Sequence changes in an antibody Fv modelled against a TfoX/Sxy family protein

The target was a TfoX/Sxy family protein from an Omnitrophica bacterium, possibly a single domain of it.

Target sequence: MSDPGGMKNIGPVSGQWLAAAGITTLDDLQKIGAVEAYGRVCDLGIKPSLNLLWALEGAVRGIPFHALTEDERKSLRERVAERRPQGPCAGHE

Starting Fv, numbered sequentially along each chain: VH: QVQLQQSGPELEKPGASVKISCKASGYDFSNSVMNWVKQSHGKSLEWIGLINTRYDATSYNQKFRGKATLTVDKSSSTAYMDLLSLTSEDSAVYFCARAKDGEFGFAYWGSGTPVTVSS VL: DIELTQSPAIMSASPGEKVTMTCSASSSVDDIHWYQQKSGTSPKRWIYDTSKLDSGVPGRFSGSGSGNSYSLTISSVEAEDDATYYCQQVSSMPITFGSGTKVEIK

Predicted structure:
């Protein structure tokens, strides 16, 4: 099933994590953005791969996540760390 | 300091239901995540699921969907787990557990609630 | 599901011996977390993020590994180390634990 809300790049397993983080629709995701969404999954005590971060950004922008540039990926990682510098995913590679 | 105080031992018959409580103190319960873990006869630990009190949302290990239901009462800072349609395979010790903010792994554990289902 | 296989299941050691136990993951994980559980008690987080000792854990304990292969080492066992040790991953849902290594101190 393409939860949540038929989000592009998001499979059923990741959709369950997002739902537990209060993100059930594309509108929910677009309102908070990929960095905040990824951070909320981390706040569950799950250490998701960076592929989830790429997938969330792709879903927000309506593009395949492989279309993200290396500079964009670097910016996203930095913003995750800045979101909660003491958070569980602040140093994620 | 964080404390997780669990309800006492349960003895039930097959087919019954039981509700286990985990009363939390020492942290902001209403913006937190509570995990539940099953341990059968000192064997391996099985993650049952979590409840996120900030968003009133749950995630279950597929193995326990339909068996366990996780709820909270924010006014009493208490998490609950209901086990339905008990069988002897549900006999175990059940723990509530949580991560420490900023860290992975379960830093805090309840004392455990033994559940025995008579055959 | 990521399966965590712990080896050995049971081991004996005399005080002062070095012991090593392993945790092998069926798929790569970012980190392994370790718990100590003594009979009749709750698990206690012992090592987290693969190598970080939790508060109060003696320095004789260490953790290491990456990818699929992780280990916990006790450099010189003491009587109070008699316990079962469990590994855990939180890189993928469902969260899973290993089946445990029981360490018996003679």
């Amino acid at each position: 099933m393409s939860d949540p809300g038929g989000m592009k790049n998001i499979g059923p397993v990741s959709g369950q994590w997002l739902a537990a983080a209060g993100i059930t629709t594309l509108d929910d995701l677009q309102k908070i953005g990929a960095v905040e969404a990824y951070g909320r999954v981390c706040d569950l005590g799950i250490k998701p791969s960076l592929n989830l971060l790429w997938a969330l950004e792709g879903a927000v922008r309506g593009i395949p996540f492989h279309a993200l540039t290396e500079d964009e990926r670097k910016s996203l990682r930095e913003r995750v760390a800045e979101r909660r510098p003491q958070g569980p995913c602040a140093g994620h590679e | 300091q964080v404390q997780l105080q669990q309800s006492g031992p349960e003895l039930e018959k097959p087919g019954a239901s039981v509700k286990i409580s985990c009363k939390a103190s020492g942290y902001d319960f209403s913006n937190s995540v509570m995990n539940w873990v099953k341990q059968s006869h000192g064997k391996s630990l099985e993650w049952i699921g979590l409840i996120n009190t900030r968003y009133d949302a749950t995630s279950y290990n597929q193995k326990f969907r339909g068996k366990a239901t996780l709820t909270v009462d924010k006014s009493s800072s208490t998490a609950y787990m209901d086990l339905l349609s008990l069988t002897s395979e549900d006999s175990a010790v059940y723990f509530c557990a949580r991560a420490k903010d900023g860290e992975f792994g379960f830093a805090y554990w309840g004392s455990g609630t033994p559940v025995t289902v008579s055959s | 599901d990521i399966e965590l296989t712990q080896s050995p299941a049971i081991m004996s050691a005399s005080p002062g011996e070095k012991v090593t136990m392993t945790c092998s993951a069926s798929s790569s994980v970012d980190d392994i977390h370790w718990y100590q559980q003594k009979s009749g008690t709750s698990p206690k987080r012992w090592i987290y993020d693969t190598s970080k000792l939790d508060s109060g854990v003696p320095g004789r304990f260490s953790g290491s590994g990456s990818g699929n292969s992780y280990s916990l080492t006790i450099s010189s066992v003491e009587a109070e180390d008699d316990a079962t040790y469990y590994c855990q991953q939180v890189s993928s849902m469902p969260i899973t634990f290993g089946s445990g290594t029981k360490v018996e101190i003679k």

All structures and outcomes described here were predicted, not measured, and real binding may differ.

Step 1. With heavy-chain N52->K + T58->V, both in CDR-H2, the modelled interface deteriorated sharply from the starting design, the initial reference. N52 had hydrogen-bonded to the backbone of target A20 and rested against target L44, while T58 only grazed A20. The variant had no reliable pose. A long, charged lysine may have been unable to replace the short amide against the target's helices.

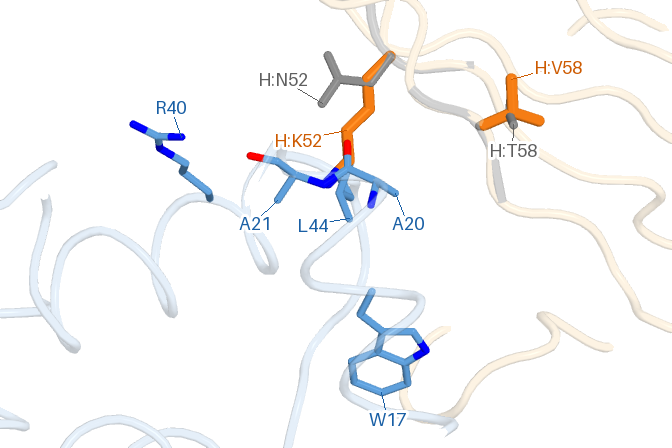
Heavy-chain N52->K + T58->V, overlaid on the earlier pose near target W17, A20, A21, R40 and L44, with old side chains gray, new ones orange and target residues blue. The close-ups each come from a single predicted structure, whose polar contacts are dashed; the text counts only contacts that most of the models share.

Step 2. Heavy-chain Y55->E (CDR-H2) + light-chain D30->W (CDR-L1) caused a large deterioration. Y55 had covered target A21, G22 and R40 and hydrogen-bonded to R40, and D30 had lain against target K47. The variant could not be placed with confidence. Losing the ring, or the acid near K47, could have been responsible.

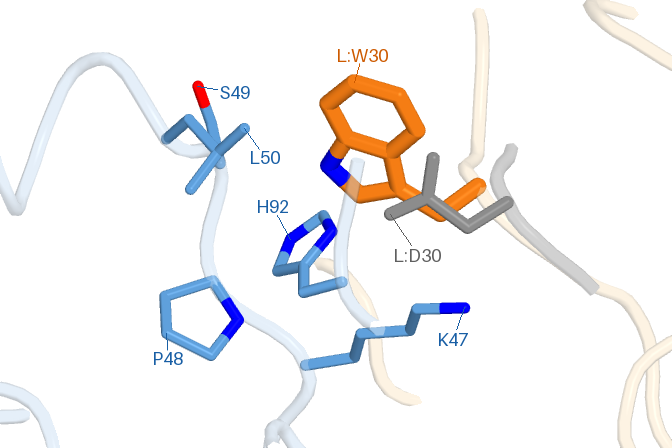
Light-chain D30->W beside target K47, P48, S49, L50 and H92.

Step 3. Light-chain S92->G + M93->A, in CDR-L3, improved the modelled interface, and this design became the reference. Position 92 remained at the edge of target W17. A93 kept methionine's contact with W17 but lost target I46, and heavy-chain framework W47 now met W17. The smaller residues may have let that tryptophan settle closer to the antibody.

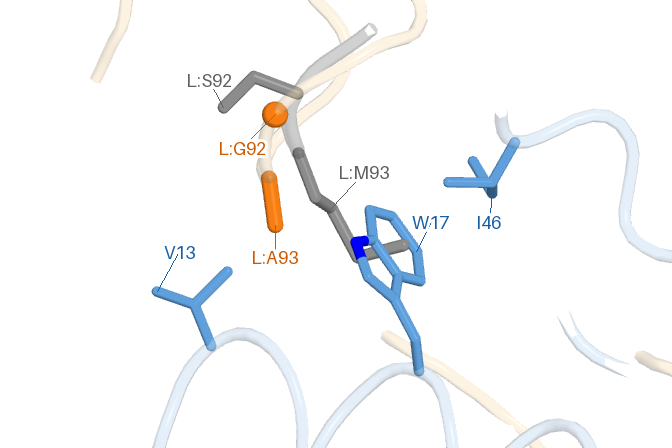
Light-chain S92->G + M93->A with target V13, W17 and I46.

Step 4. After light-chain V90->I + A93->I, in CDR-L3, the modelled interface deteriorated greatly. I90 touched target I46 but lacked the backbone-to-backbone hydrogen bond that V90 made with target K47. I93 reached target Q16 as well as W17. Heavy-chain W47 lost W17, light-chain D30 lost K47, and light-chain I95 shifted from I46 to W17, suggesting that the added bulk displaced the loop.

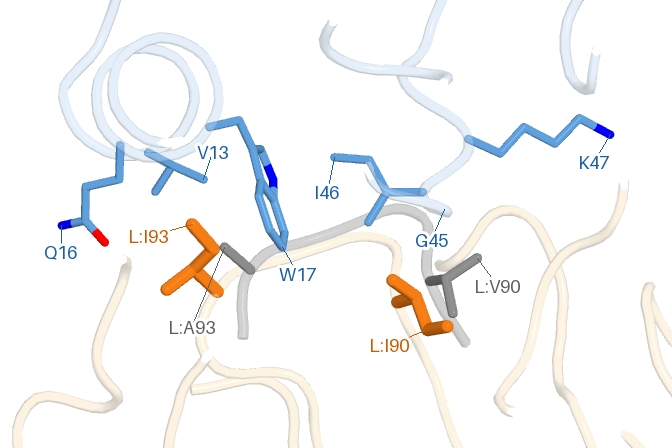
Light-chain V90->I + A93->I with target V13, Q16, W17 and G45 to K47.

Step 5. Heavy-chain G102->P + F104->P, in CDR-H3, made the modelled interface deteriorate. P102 sat against target Q86 and G87, which glycine had only brushed, but P104 lost the ring's contacts with target G45, I46, K47 and P88. Gains elsewhere, including a salt bridge from heavy-chain D101 to target R84, apparently did not offset the missing ring or a stiffer loop.

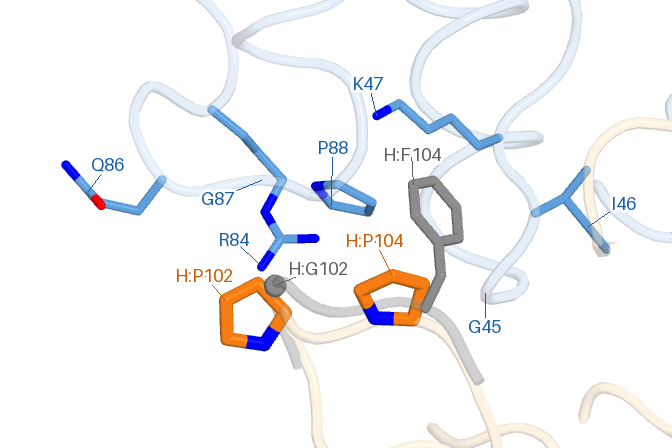
Heavy-chain G102->P + F104->P with target G45 to K47, R84 and Q86 to P88.

Step 6. Light-chain V90->I + S91->T, in CDR-L3, produced a steep deterioration. Position 90 again lost its backbone hydrogen bond to target K47, keeping only faint contacts, and T91 was as marginal as the serine had been. The recurrence implicated I90, although it was never tested alone.

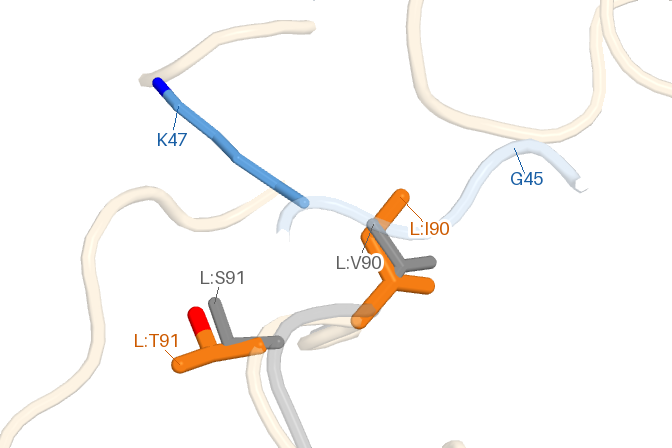
Light-chain V90->I + S91->T beside target G45 and K47.

Step 7. With heavy-chain L50->T (CDR-H2) + G102->W (CDR-H3), the modelled interface deteriorated severely. L50 had lightly touched target W17, A20 and L44, and G102 had skirted target R84 and Q86 to P88. No dependable pose remained. Such slight contacts explained little, though tryptophan may not have fitted in glycine's place.

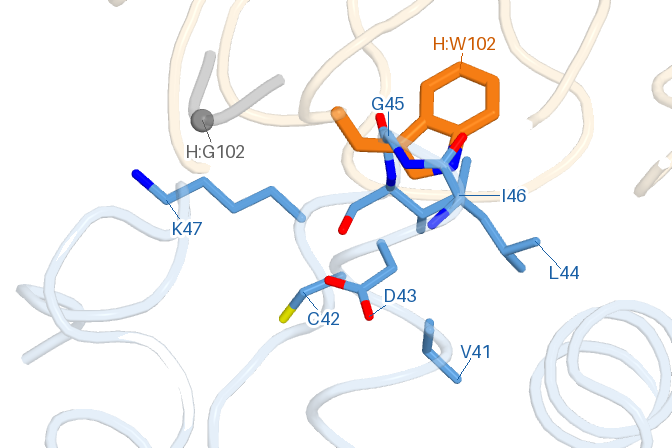
Heavy-chain G102->W, overlaid on the earlier pose near target V41 to K47.

Step 8. Heavy-chain A99->N (CDR-H3) + light-chain D30->E (CDR-L1) brought an improvement in the modelled interface, and both were carried into the new reference. N99 grazed target L44 and G45, where alanine had no stable contact. E30 extended aspartate's contact with target K47 to P48, S49 and H92, and light-chain S91 gained a hydrogen bond to the K47 backbone. The longer acid plausibly suited this loop, but its share of the gain was not isolated.

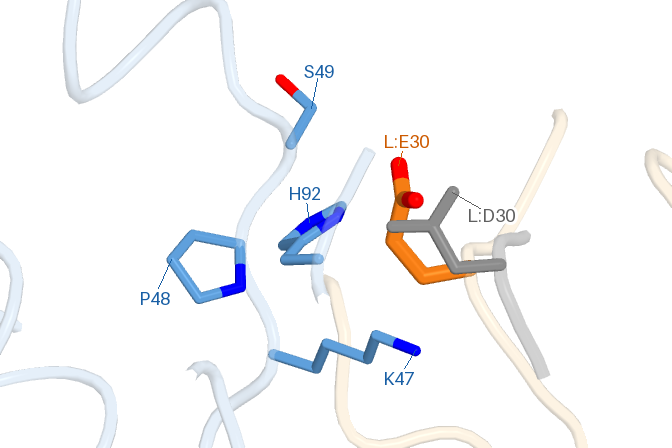
Light-chain D30->E with target K47, P48, S49 and H92.

Step 9. Heavy-chain N52->W (CDR-H2) + light-chain S91->W (CDR-L3) led to a major deterioration. N52 and S91 had hydrogen-bonded to the target backbone at A20 and K47, respectively, and the variant had no trustworthy pose. Large rings probably could not fit where small polar groups approached the main chain.

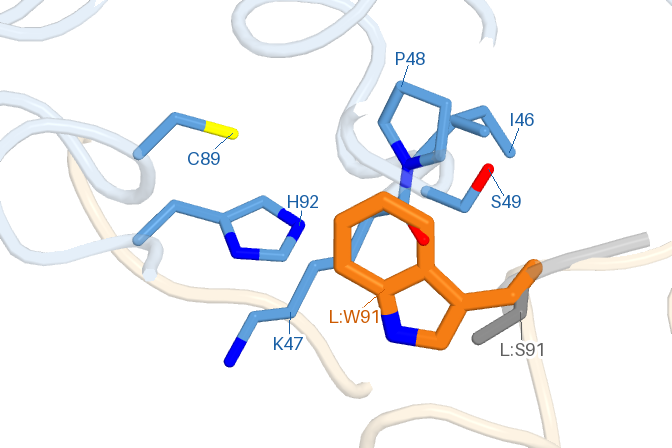
Light-chain S91->W, overlaid on the earlier pose near target I46 to S49, C89 and H92.

Step 10. Following light-chain V90->Y + A93->F, in CDR-L3, the modelled interface deteriorated. Y90 kept the backbone bond to target K47 but leaned on K47 instead of I46, while F93 added target I46 to its W17 contact. Light-chain S91 lost its hydrogen bond, and heavy-chain W47 and N52 lost target W17 and L44, respectively. The rings seemed to gain contact at their neighbours' expense.

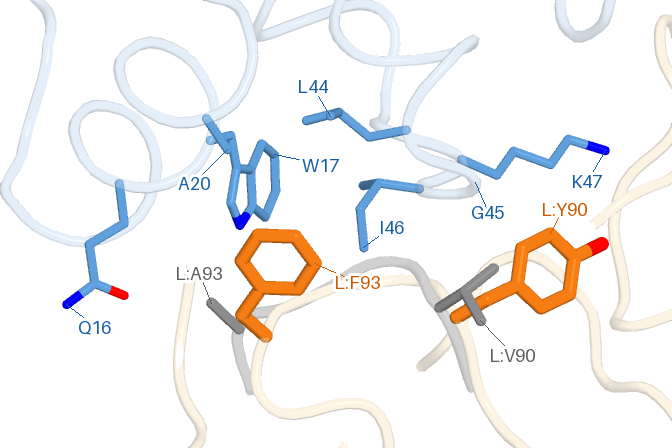
Light-chain V90->Y + A93->F with target Q16, W17, A20 and L44 to K47.

Step 11. For heavy-chain L50->H (CDR-H2) + light-chain A93->V (CDR-L3), the result was a deterioration. H50 met target L44, whereas leucine had brushed W17 and A20, and V93 touched target V13 as well as W17. These added contacts did not explain the decline, though a polar ring may have suited the hydrophobic patch poorly.

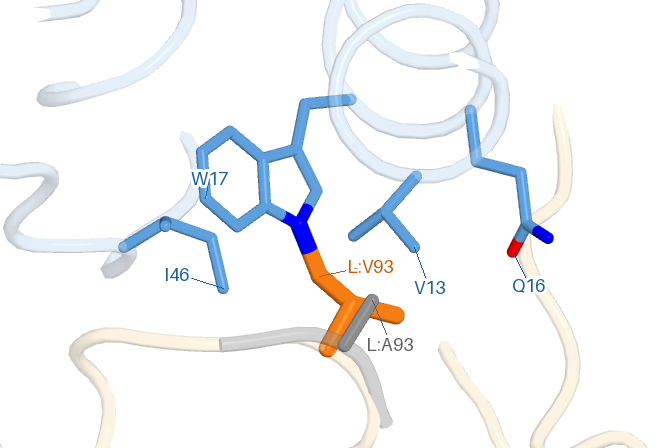
Light-chain A93->V with target V13, Q16, W17 and I46.

Step 12. Heavy-chain F104->Y (CDR-H3) + light-chain G92->D (CDR-L3) left the modelled interface poorer. Y104 retained target G45, I46 and K47 but exchanged P88 for H92. D92 stayed peripheral, now near target V13 as well as W17. The hydroxyl may have shifted the ring, or the light-chain loop may have needed glycine's flexibility.

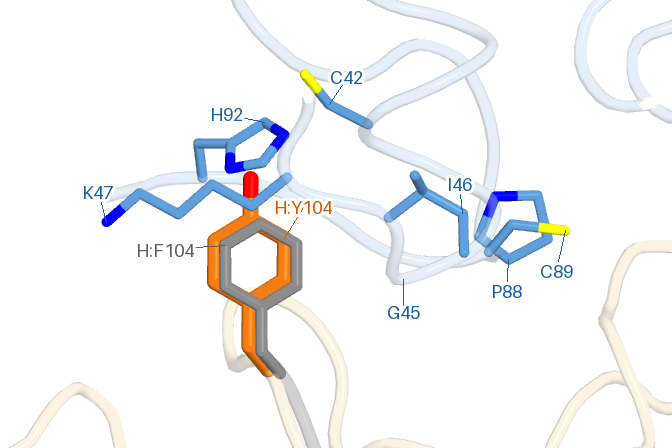
Heavy-chain F104->Y with target C42, G45 to K47, P88, C89 and H92.

Step 13. With heavy-chain V33->L (CDR-H1) + light-chain D31->S (CDR-L1), the modelled interface deteriorated markedly. L33 still met target L44, but heavy-chain N52 no longer did. S31 gave up aspartate's salt bridge to target K47. Light-chain D49 took over that pairing and light-chain S91 gained a backbone hydrogen bond involving target W17, hinting at a shifted, less favorable fit.

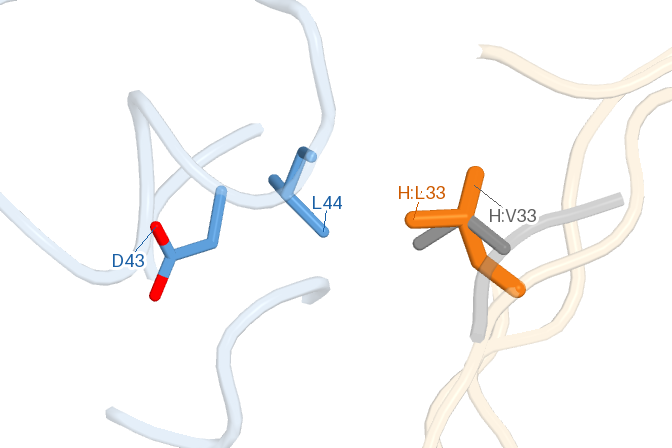
Heavy-chain V33->L beside target D43 and L44.

Step 14. Light-chain E30->N (CDR-L1) + G92->F (CDR-L3) resulted in a deterioration. N30 hydrogen-bonded to the backbone of target K47 but lost glutamate's contacts with P48, S49 and H92. F92, like glycine, only skimmed target W17. The shorter reach and lost charge at position 30 offered a plausible cause.

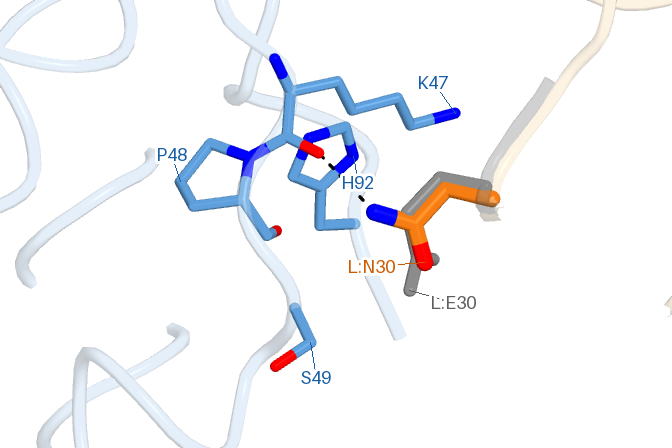
Light-chain E30->N with target K47, P48, S49 and H92.

Step 15. After heavy-chain Y55->L (CDR-H2) + light-chain A93->N (CDR-L3), the modelled interface was essentially unchanged, and the reference was retained. L55 kept target A21 but lost G22 and R40, including the hydrogen bond. N93 kept target W17, added V13 and hydrogen-bonded to Q16. Gain and loss may have cancelled, or both changes may have mattered little.

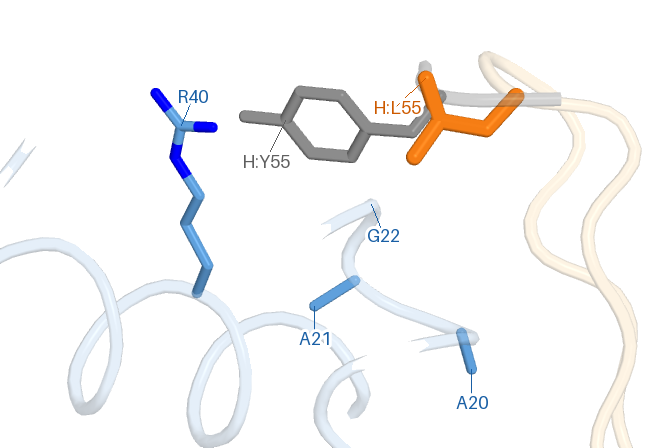
Heavy-chain Y55->L with target A20, A21, G22 and R40.

Step 16. Light-chain E30->N + D31->Y, in CDR-L1, caused the modelled interface to deteriorate. Both new residues touched target K47, but the D31 salt bridge and the wider E30 contacts were gone. Neutral side chains were probably poor substitutes for acids beside this lysine.

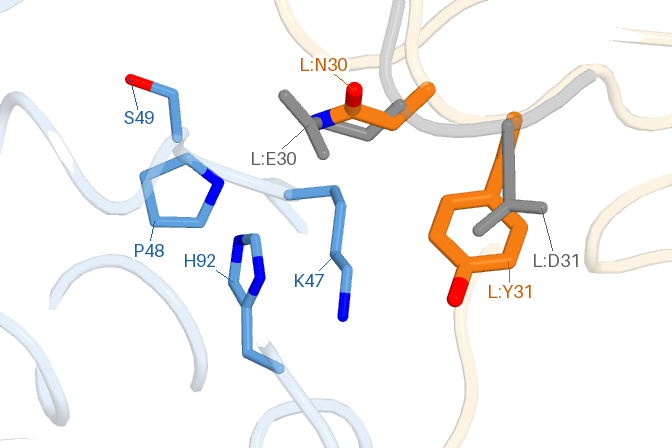
Light-chain E30->N + D31->Y with target K47, P48, S49 and H92.

The best design was that of step 8, carrying heavy-chain A99->N and light-chain D30->E + S92->G + M93->A. Its interface was confidently predicted and greatly improved over the start.

Final Fv: VH: QVQLQQSGPELEKPGASVKISCKASGYDFSNSVMNWVKQSHGKSLEWIGLINTRYDATSYNQKFRGKATLTVDKSSSTAYMDLLSLTSEDSAVYFCARNKDGEFGFAYWGSGTPVTVSS VL: DIELTQSPAIMSASPGEKVTMTCSASSSVEDIHWYQQKSGTSPKRWIYDTSKLDSGVPGRFSGSGSGNSYSLTISSVEAEDDATYYCQQVSGAPITFGSGTKVEIK

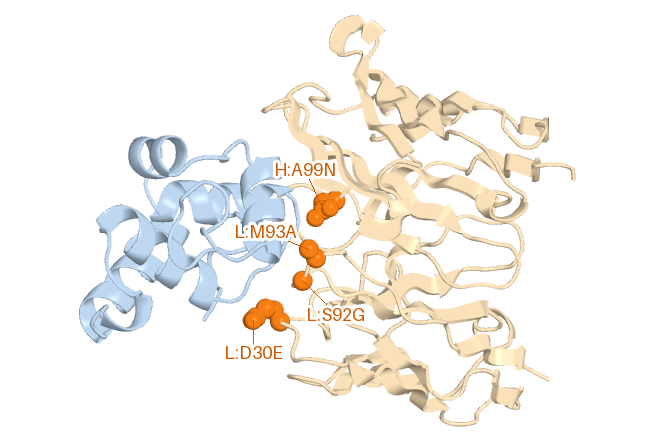
The final complex, with the target pale blue, the binder pale orange and side chains that differ from the start as orange spheres.

Because changes came in pairs, preferences at single positions remained inferences. Around target K47, the predictions favored acids in CDR-L1, with light-chain D31 forming the salt bridge and E30 reaching along the target loop. They also favored compact light-chain V90 and S91, hydrogen-bonded to the K47 backbone, and the plain aromatic ring of heavy-chain F104 across target G45 to K47 and P88. Light-chain V90 and I95 gave target I46 hydrophobic partners.

On the target's helices, the predictions favored small light-chain G92 and A93 beside W17, which heavy-chain W47 also contacted, although a variant with polar N93 fared comparably. Heavy-chain V33 and N52 met target L44, with the short amide of N52 bonding to the A20 backbone, and heavy-chain S59 and the Y60 backbone bonded to target Q16. Heavy-chain Y55 engaged target R40, but a variant with leucine there held level.

The predictions disfavored designs that removed the CDR-L1 acids, enlarged heavy-chain position 52 or light-chain positions 90 and 91, replaced heavy-chain L50, G102 or F104, or put larger hydrophobic residues at light-chain position 93.